# Side-chain replacements in a minibinder against a fungal glutaredoxin domain

The binder covers a patch of loop and helix on a glutaredoxin domain-containing protein from Mucoromycota. Two tyrosines, a cysteine and a proline form its centre, and charged residues line its rim. The binder is a helical protein of 86 residues.

Target sequence: MAAKIESEVQALIADNGIVVFSKTYCPYCTQAKKYLKELGVWDKVVVVELDERDDGSQVQNYLLQFTKQRTVPNIFIAQKHIGGCSDLLGLDKKELSDLLAKL

Starting binder sequence: GQEEEEEIEEQIRKLIRFLRRLIRENEDNEDFEPSNMDPYDVLMFARFFAENPKARRRLERRARTVRNRKVRKMIEYILRRARRLQ

Co-folded model of the target and the binder:
């Protein structure tokens, strides 16, 4: 179970430009998704809704172990752990542009 | 504006849908209380409403009209935690 979850999470991050681990009812997740849409990169985003998976809490526990972040949204861009909503919104223009150019 | 008010209402609907689902998943537990909610979810909602006074006031108004007692208690619990963060 744990090794399968680790493998799945790492594959998601490796294979996709942007990954957002999310919960459907989380307003910060909604805010992060809105921002990514405004940036014009929504076609690069994979969303994993943890509250819609039976193993969602185990995925969240792995993300805590892997990133030291237990909260959603938990965001990766170009395989780099960005953090949560405030971390995404707080990226300066150059940093954001450099990340998005890798997509 | 109207767009902001619509976003607030949508987020409150998502919260209430989530609370109703949680109550259904625990319908066989007569002792289920708001304090049994996932503390990360409680904190997340409490911070959101502490940071967004218009959304908090809307949720307070909704709590006065919600007929389901368990939903109302869960909303009030979130609101109490939000006040502690201010």

All structures and effects on binding described here are computed predictions, and none has been measured in a laboratory.

In the starting design, binder helix 1 runs past target Lys34, Thr30, Pro27, Tyr25 and Asp51. Helix 2 covers the target from Tyr25 to Tyr28 and reaches its Lys23 and Arg70. Each mutant is made from the best design so far and compared with it.

## The central patch, from target Tyr25 to Tyr28

The mutant with methionine in place of Asp41, on binder helix 2, is predicted to be a much weaker binder than the starting design. Aspartate forms a salt bridge with target Lys23 and hydrogen-bonds to target Tyr25 while resting against it. Methionine keeps only the packing, and the missing polar contacts probably account for much of the loss. The salt bridge from binder Glu3 to target Lys34 also disappears, as does the backbone hydrogen bond between binder Phe48 and target Tyr28.

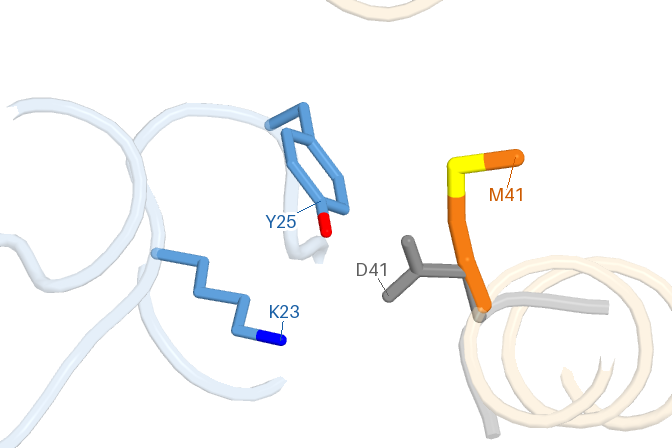
Methionine (orange) in place of Asp41 (gray), with target Lys23 and Tyr25 in blue. Each close-up shows one of several predicted models, with close polar atoms joined by dashes; some don't hold up in repeat predictions, and the text doesn't count them.

With glutamate in place of Asp41, predicted affinity is greatly diminished. Glutamate retains the charge and makes the same kinds of contact with target Lys23 and Tyr25, and only the bridge from binder Glu3 to target Lys34 is lost. The contacts do not readily explain so large a drop. One possibility is that the longer side chain reaches its partners only with strain.

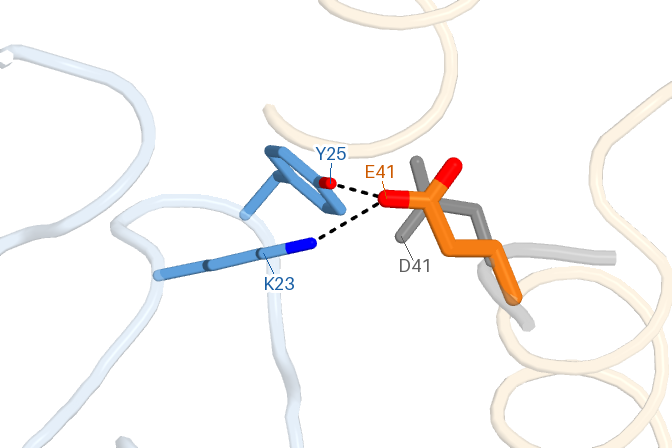
Glutamate in place of Asp41, beside target Lys23 and Tyr25.

The expected effect of isoleucine in place of Phe18, on helix 1, is much weaker binding. Both side chains lie against target Tyr25, but binder Glu3, Lys14 and Arg21 lose their polar links to target Lys34, Thr30 and Asp51, respectively. A new salt bridge joins binder Asp38 to target Lys23. Exchanging a flat ring for a branched side chain may alter how the whole helix sits.

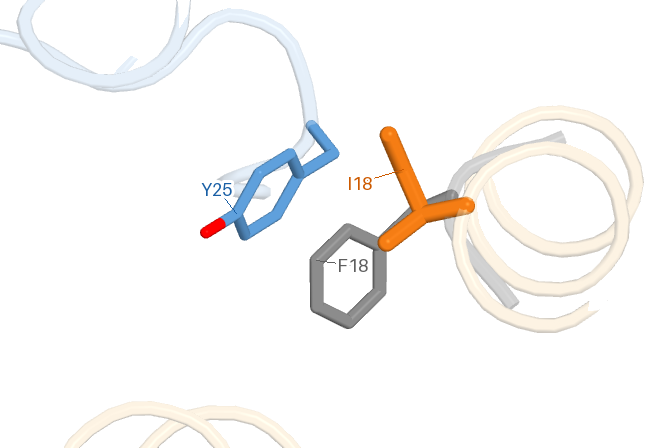
Isoleucine in place of Phe18, beside target Tyr25.

A binder with glutamine in place of Phe48, on helix 2, is computed to bind far more weakly. Phenylalanine covers target Pro27 and Tyr28 and shares a backbone hydrogen bond with the latter. The mutant cannot be placed reliably on the target, so its contacts are unknown. A flexible amide is plausibly a poor substitute for an aromatic face against these two rings.

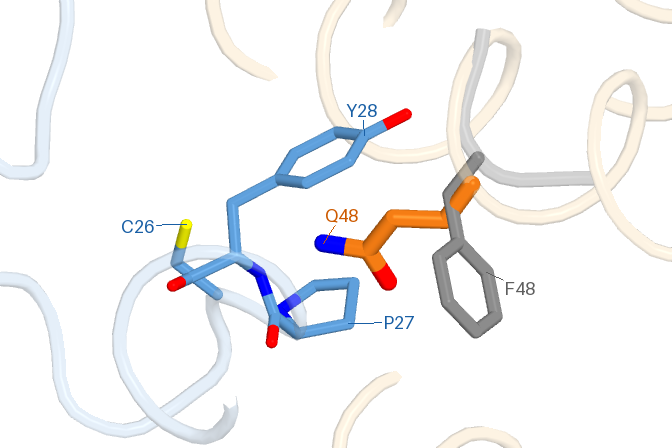
Glutamine in place of Phe48, overlaid on the earlier design's pose, with target Cys26, Pro27 and Tyr28.

## Helix 1 and the charged rim

The mutant with phenylalanine in place of Leu19 is predicted to be neither a stronger nor a weaker binder, and it is not carried forward. Neither residue makes lasting contact with the target. The bridge from binder Glu3 to target Lys34 is absent here too, which suggests that its loss alone costs little.

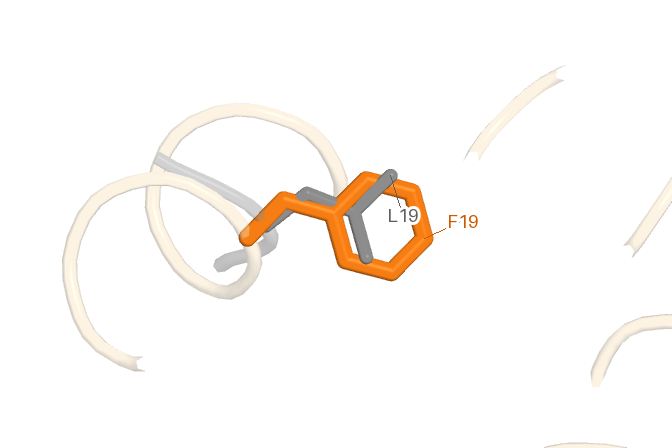
Phenylalanine in place of Leu19, with no target residue near enough to draw.

With lysine in place of Glu7, modelled affinity falls sharply. The glutamate forms a salt bridge with target Lys34, whereas the mutant has no dependable bound arrangement from which to read contacts. The replacement would put a positive charge opposite another, probably turning attraction into repulsion.

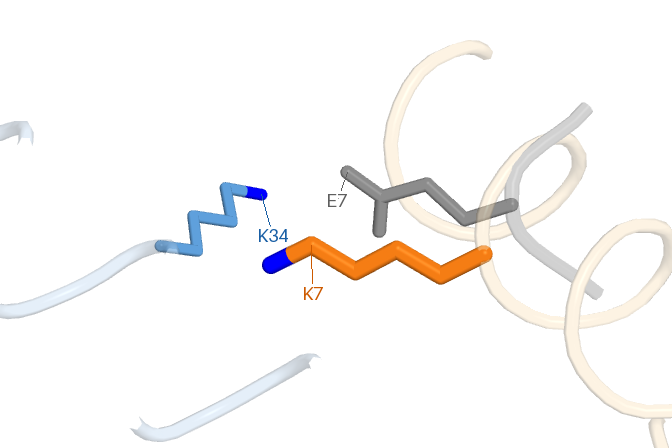
Lysine in place of Glu7, overlaid on the earlier design's pose, with target Lys34.

The predicted effect of histidine in place of Phe18 is stronger binding, and this mutant becomes the best design so far. Histidine lies against target Tyr25 as phenylalanine does, while binder Lys14 loses its hydrogen bond to target Thr30. No new contact explains the gain. Unlike isoleucine, histidine preserves a flat ring, and its smaller, more polar one may suit the tyrosine better.

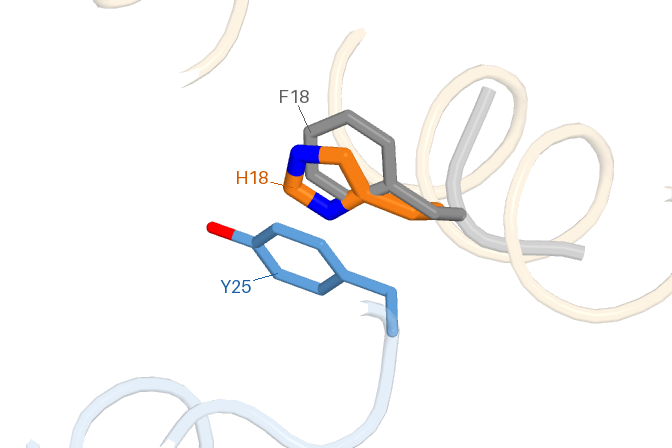
Histidine in place of Phe18, beside target Tyr25.

On helix 2 of this His18 design, valine in place of Asp41 gives a mutant expected to bind far more weakly. Valine only grazes target Tyr25 and can neither hydrogen-bond to it nor pair with target Lys23 on the rim. Binder Arg21 also loses a hydrogen bond to the backbone of target Asp51. Taken with methionine and glutamate, this suggests that the site needs both the charge and the short reach of aspartate.

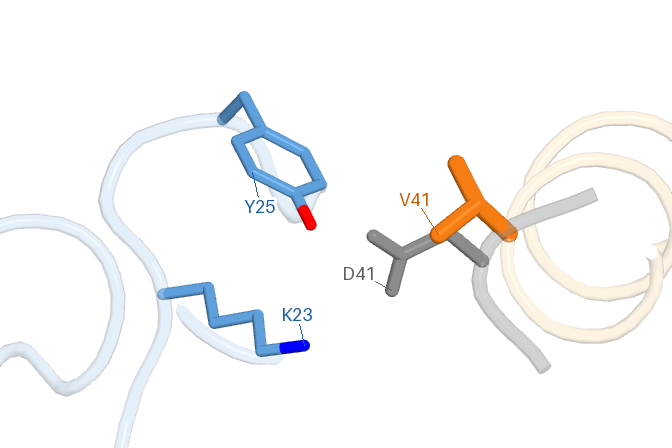
Valine in place of Asp41, beside target Lys23 and Tyr25.

## Around target Pro27 and Tyr25, and the binder's periphery

The mutant with aspartate in place of Gln11, on helix 1, is predicted to be the stronger binder, so Asp11 is carried forward with His18. Both the old and new residues rest on target Pro27. Binder Lys14 regains its hydrogen bond to target Thr30, while binder Arg21 loses its bond to the backbone of target Asp51. The short acidic side chain may help to orient Lys14, one helical turn away.

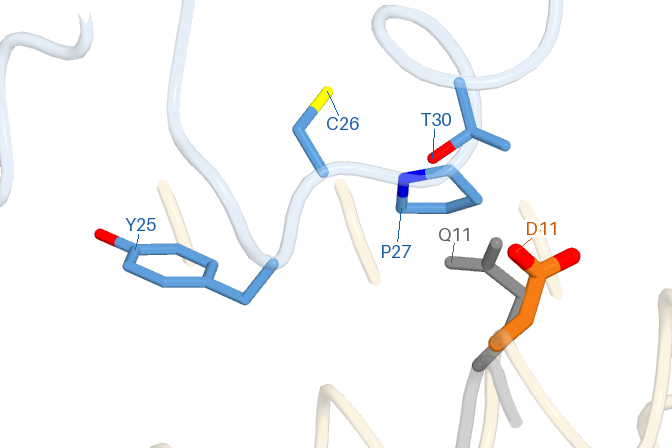
Aspartate in place of Gln11, with target Tyr25, Cys26, Pro27 and Thr30.

With aspartate in place of Asn36, computed affinity is about the same, and the replacement is not kept. This binder loop position has no persistent target contact in either form. A salt bridge appears between binder Arg21 and target Asp51, without evident benefit.

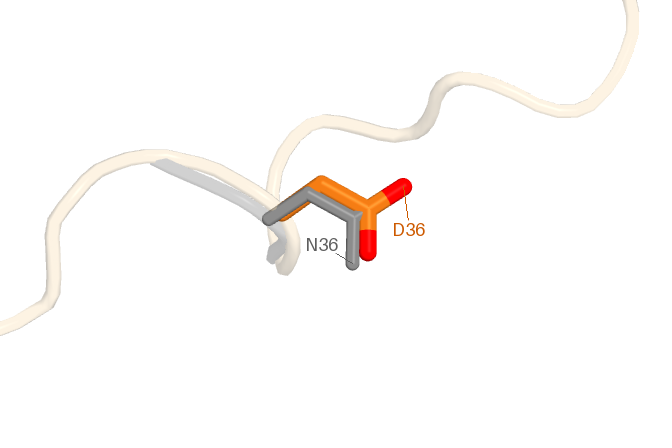
Aspartate in place of Asn36, with no target residue close enough to show.

Arginine in place of Lys14 is expected to make binding neither stronger nor weaker, so lysine stays. Each leans on target Tyr25 and hydrogen-bonds to target Thr30. A long side chain ending in a positively charged hydrogen-bond donor appears to serve in either form.

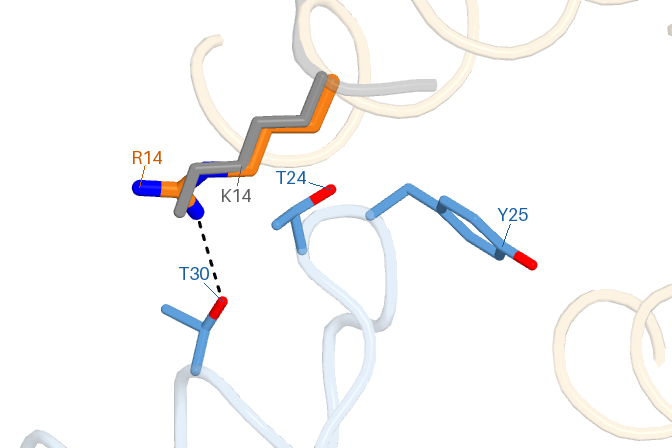
Arginine in place of Lys14, with target Thr24, Tyr25 and Thr30.

A mutant with isoleucine in place of His18 is predicted to bind more weakly than the best design so far. Isoleucine still meets target Tyr25 and nothing changes elsewhere, so the contacts leave the decline unexplained. Isoleucine now compares poorly with both phenylalanine and histidine, which supports a preference for a ring at this position.

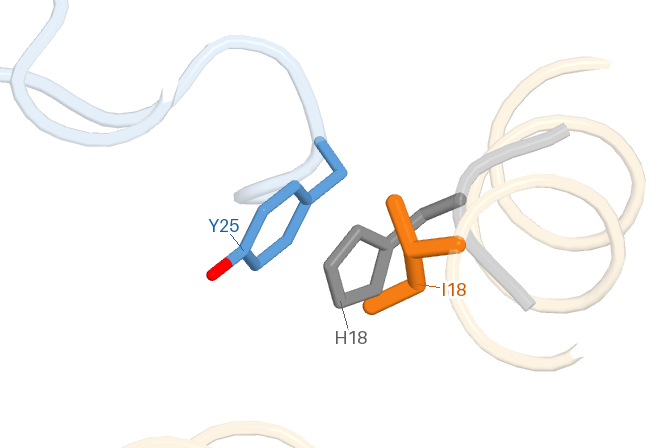
Isoleucine in place of His18, beside target Tyr25.

The mutant with leucine in place of Phe45, on helix 2, is modelled as a much weaker binder. Phenylalanine presses against target Tyr25 and Pro27, which leucine scarcely reaches. Binder Met44 also loses contact with both, and binder Lys14 loses its bond to target Thr30. New contacts from binder His18, Asp38 and Asp41 to target Tyr25, Arg70 and Lys23, respectively, do not compensate. The large ring probably supports the packing of its neighbour as well as its own.

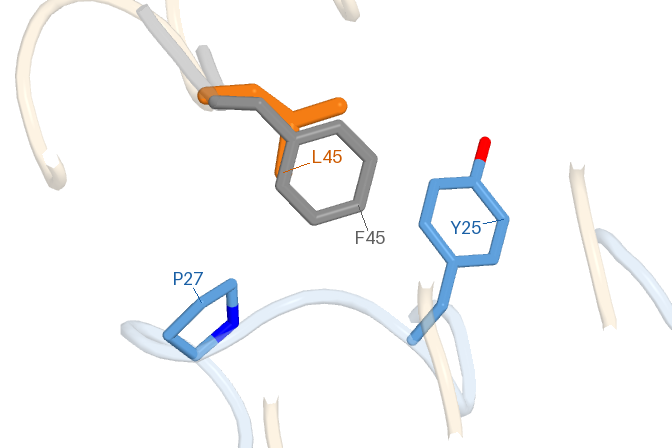
Leucine in place of Phe45, beside target Tyr25 and Pro27.

With arginine in place of Glu33, predicted affinity is essentially retained, and the best design so far stands. Neither side chain engages the target steadily from this binder loop, and other contacts are unchanged. Charge reversal is presumably tolerated here because Glu33, unlike Glu7, has no partner across the interface.

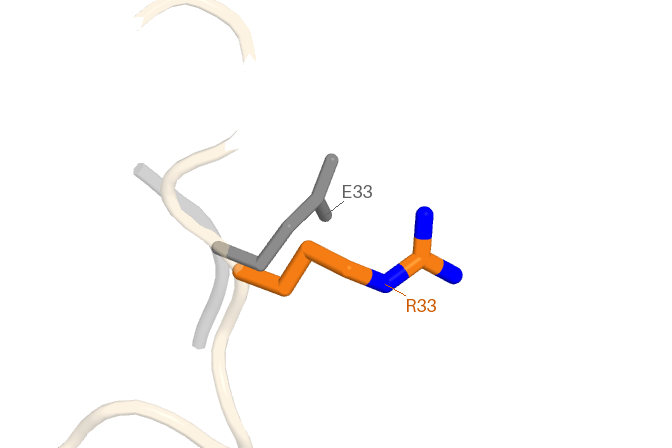
Arginine in place of Glu33, with no target residue within drawing distance.

The computed effect of tyrosine in place of Asp11 is much weaker binding. Tyrosine still touches target Pro27, but binder Lys14 and Glu3 lose their links to target Thr30 and Lys34. Binder Arg21 gains a hydrogen bond to the backbone of target Asp51, and binder Asp38 a salt bridge with target Arg70. The bulky ring may displace this end of helix 1, and the lost negative charge may also matter.

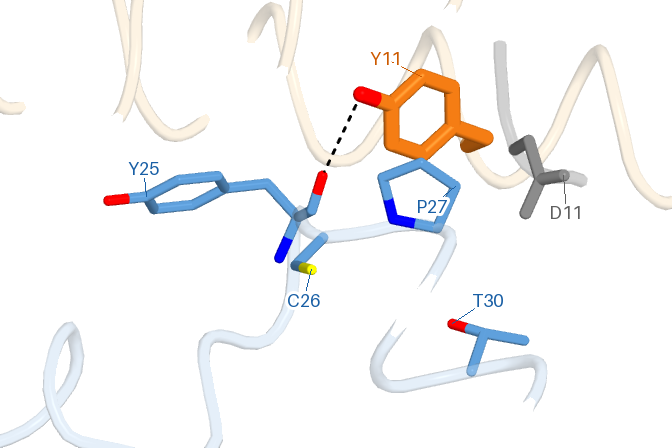
Tyrosine in place of Asp11, with target Tyr25, Cys26, Pro27 and Thr30.

A mutant with lysine in place of Arg64 is predicted to bind about as strongly as the best design so far, and it is not adopted. The position lies on binder helix 3, where neither residue holds a contact with the target. The replacement conserves the charge and leaves the interface contacts as they are.

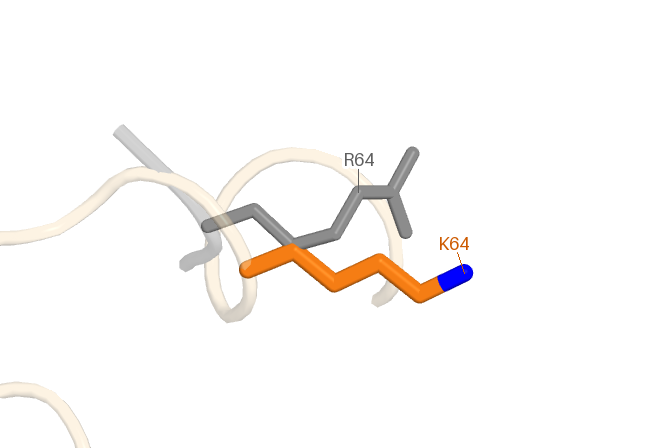
Lysine in place of Arg64, with no target residue near enough to appear.

## The interface as a whole

The best design overall carries aspartate in place of Gln11 and histidine in place of Phe18. It is predicted to bind far more strongly than the starting design, and its interface is modelled with confidence.

Final binder sequence: GQEEEEEIEEDIRKLIRHLRRLIRENEDNEDFEPSNMDPYDVLMFARFFAENPKARRRLERRARTVRNRKVRKMIEYILRRARRLQ

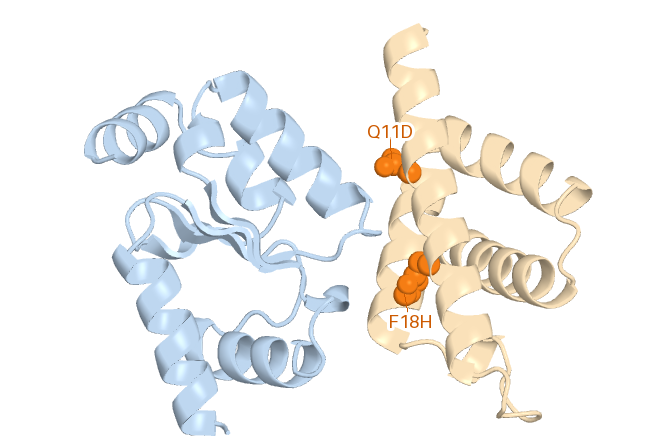
The final complex, with the target pale blue, the binder pale orange, and the side chains of binder Asp11 and His18 as orange spheres.

The predictions favor a binder that covers target Tyr25 to Tyr28 with large nonpolar side chains: phenylalanine at binder positions 45 and 48, alongside Met44, which is not itself varied. Around target Tyr25 they favor aspartate at binder position 41, where it also pairs with target Lys23, and a ring at position 18, with histidine the best of those tried. Elsewhere on helix 1 they favor a short acidic residue at 11 against target Pro27, lysine or arginine at 14 for target Thr30, and a negative charge at 7 opposite target Lys34.

The replacements to avoid are those that remove the rings at binder positions 18, 45 or 48, lengthen or neutralize Asp41, add bulk at 11, or put a positive charge at 7. Those tried away from the interface, at 19, 33, 36 and 64, make little predicted difference.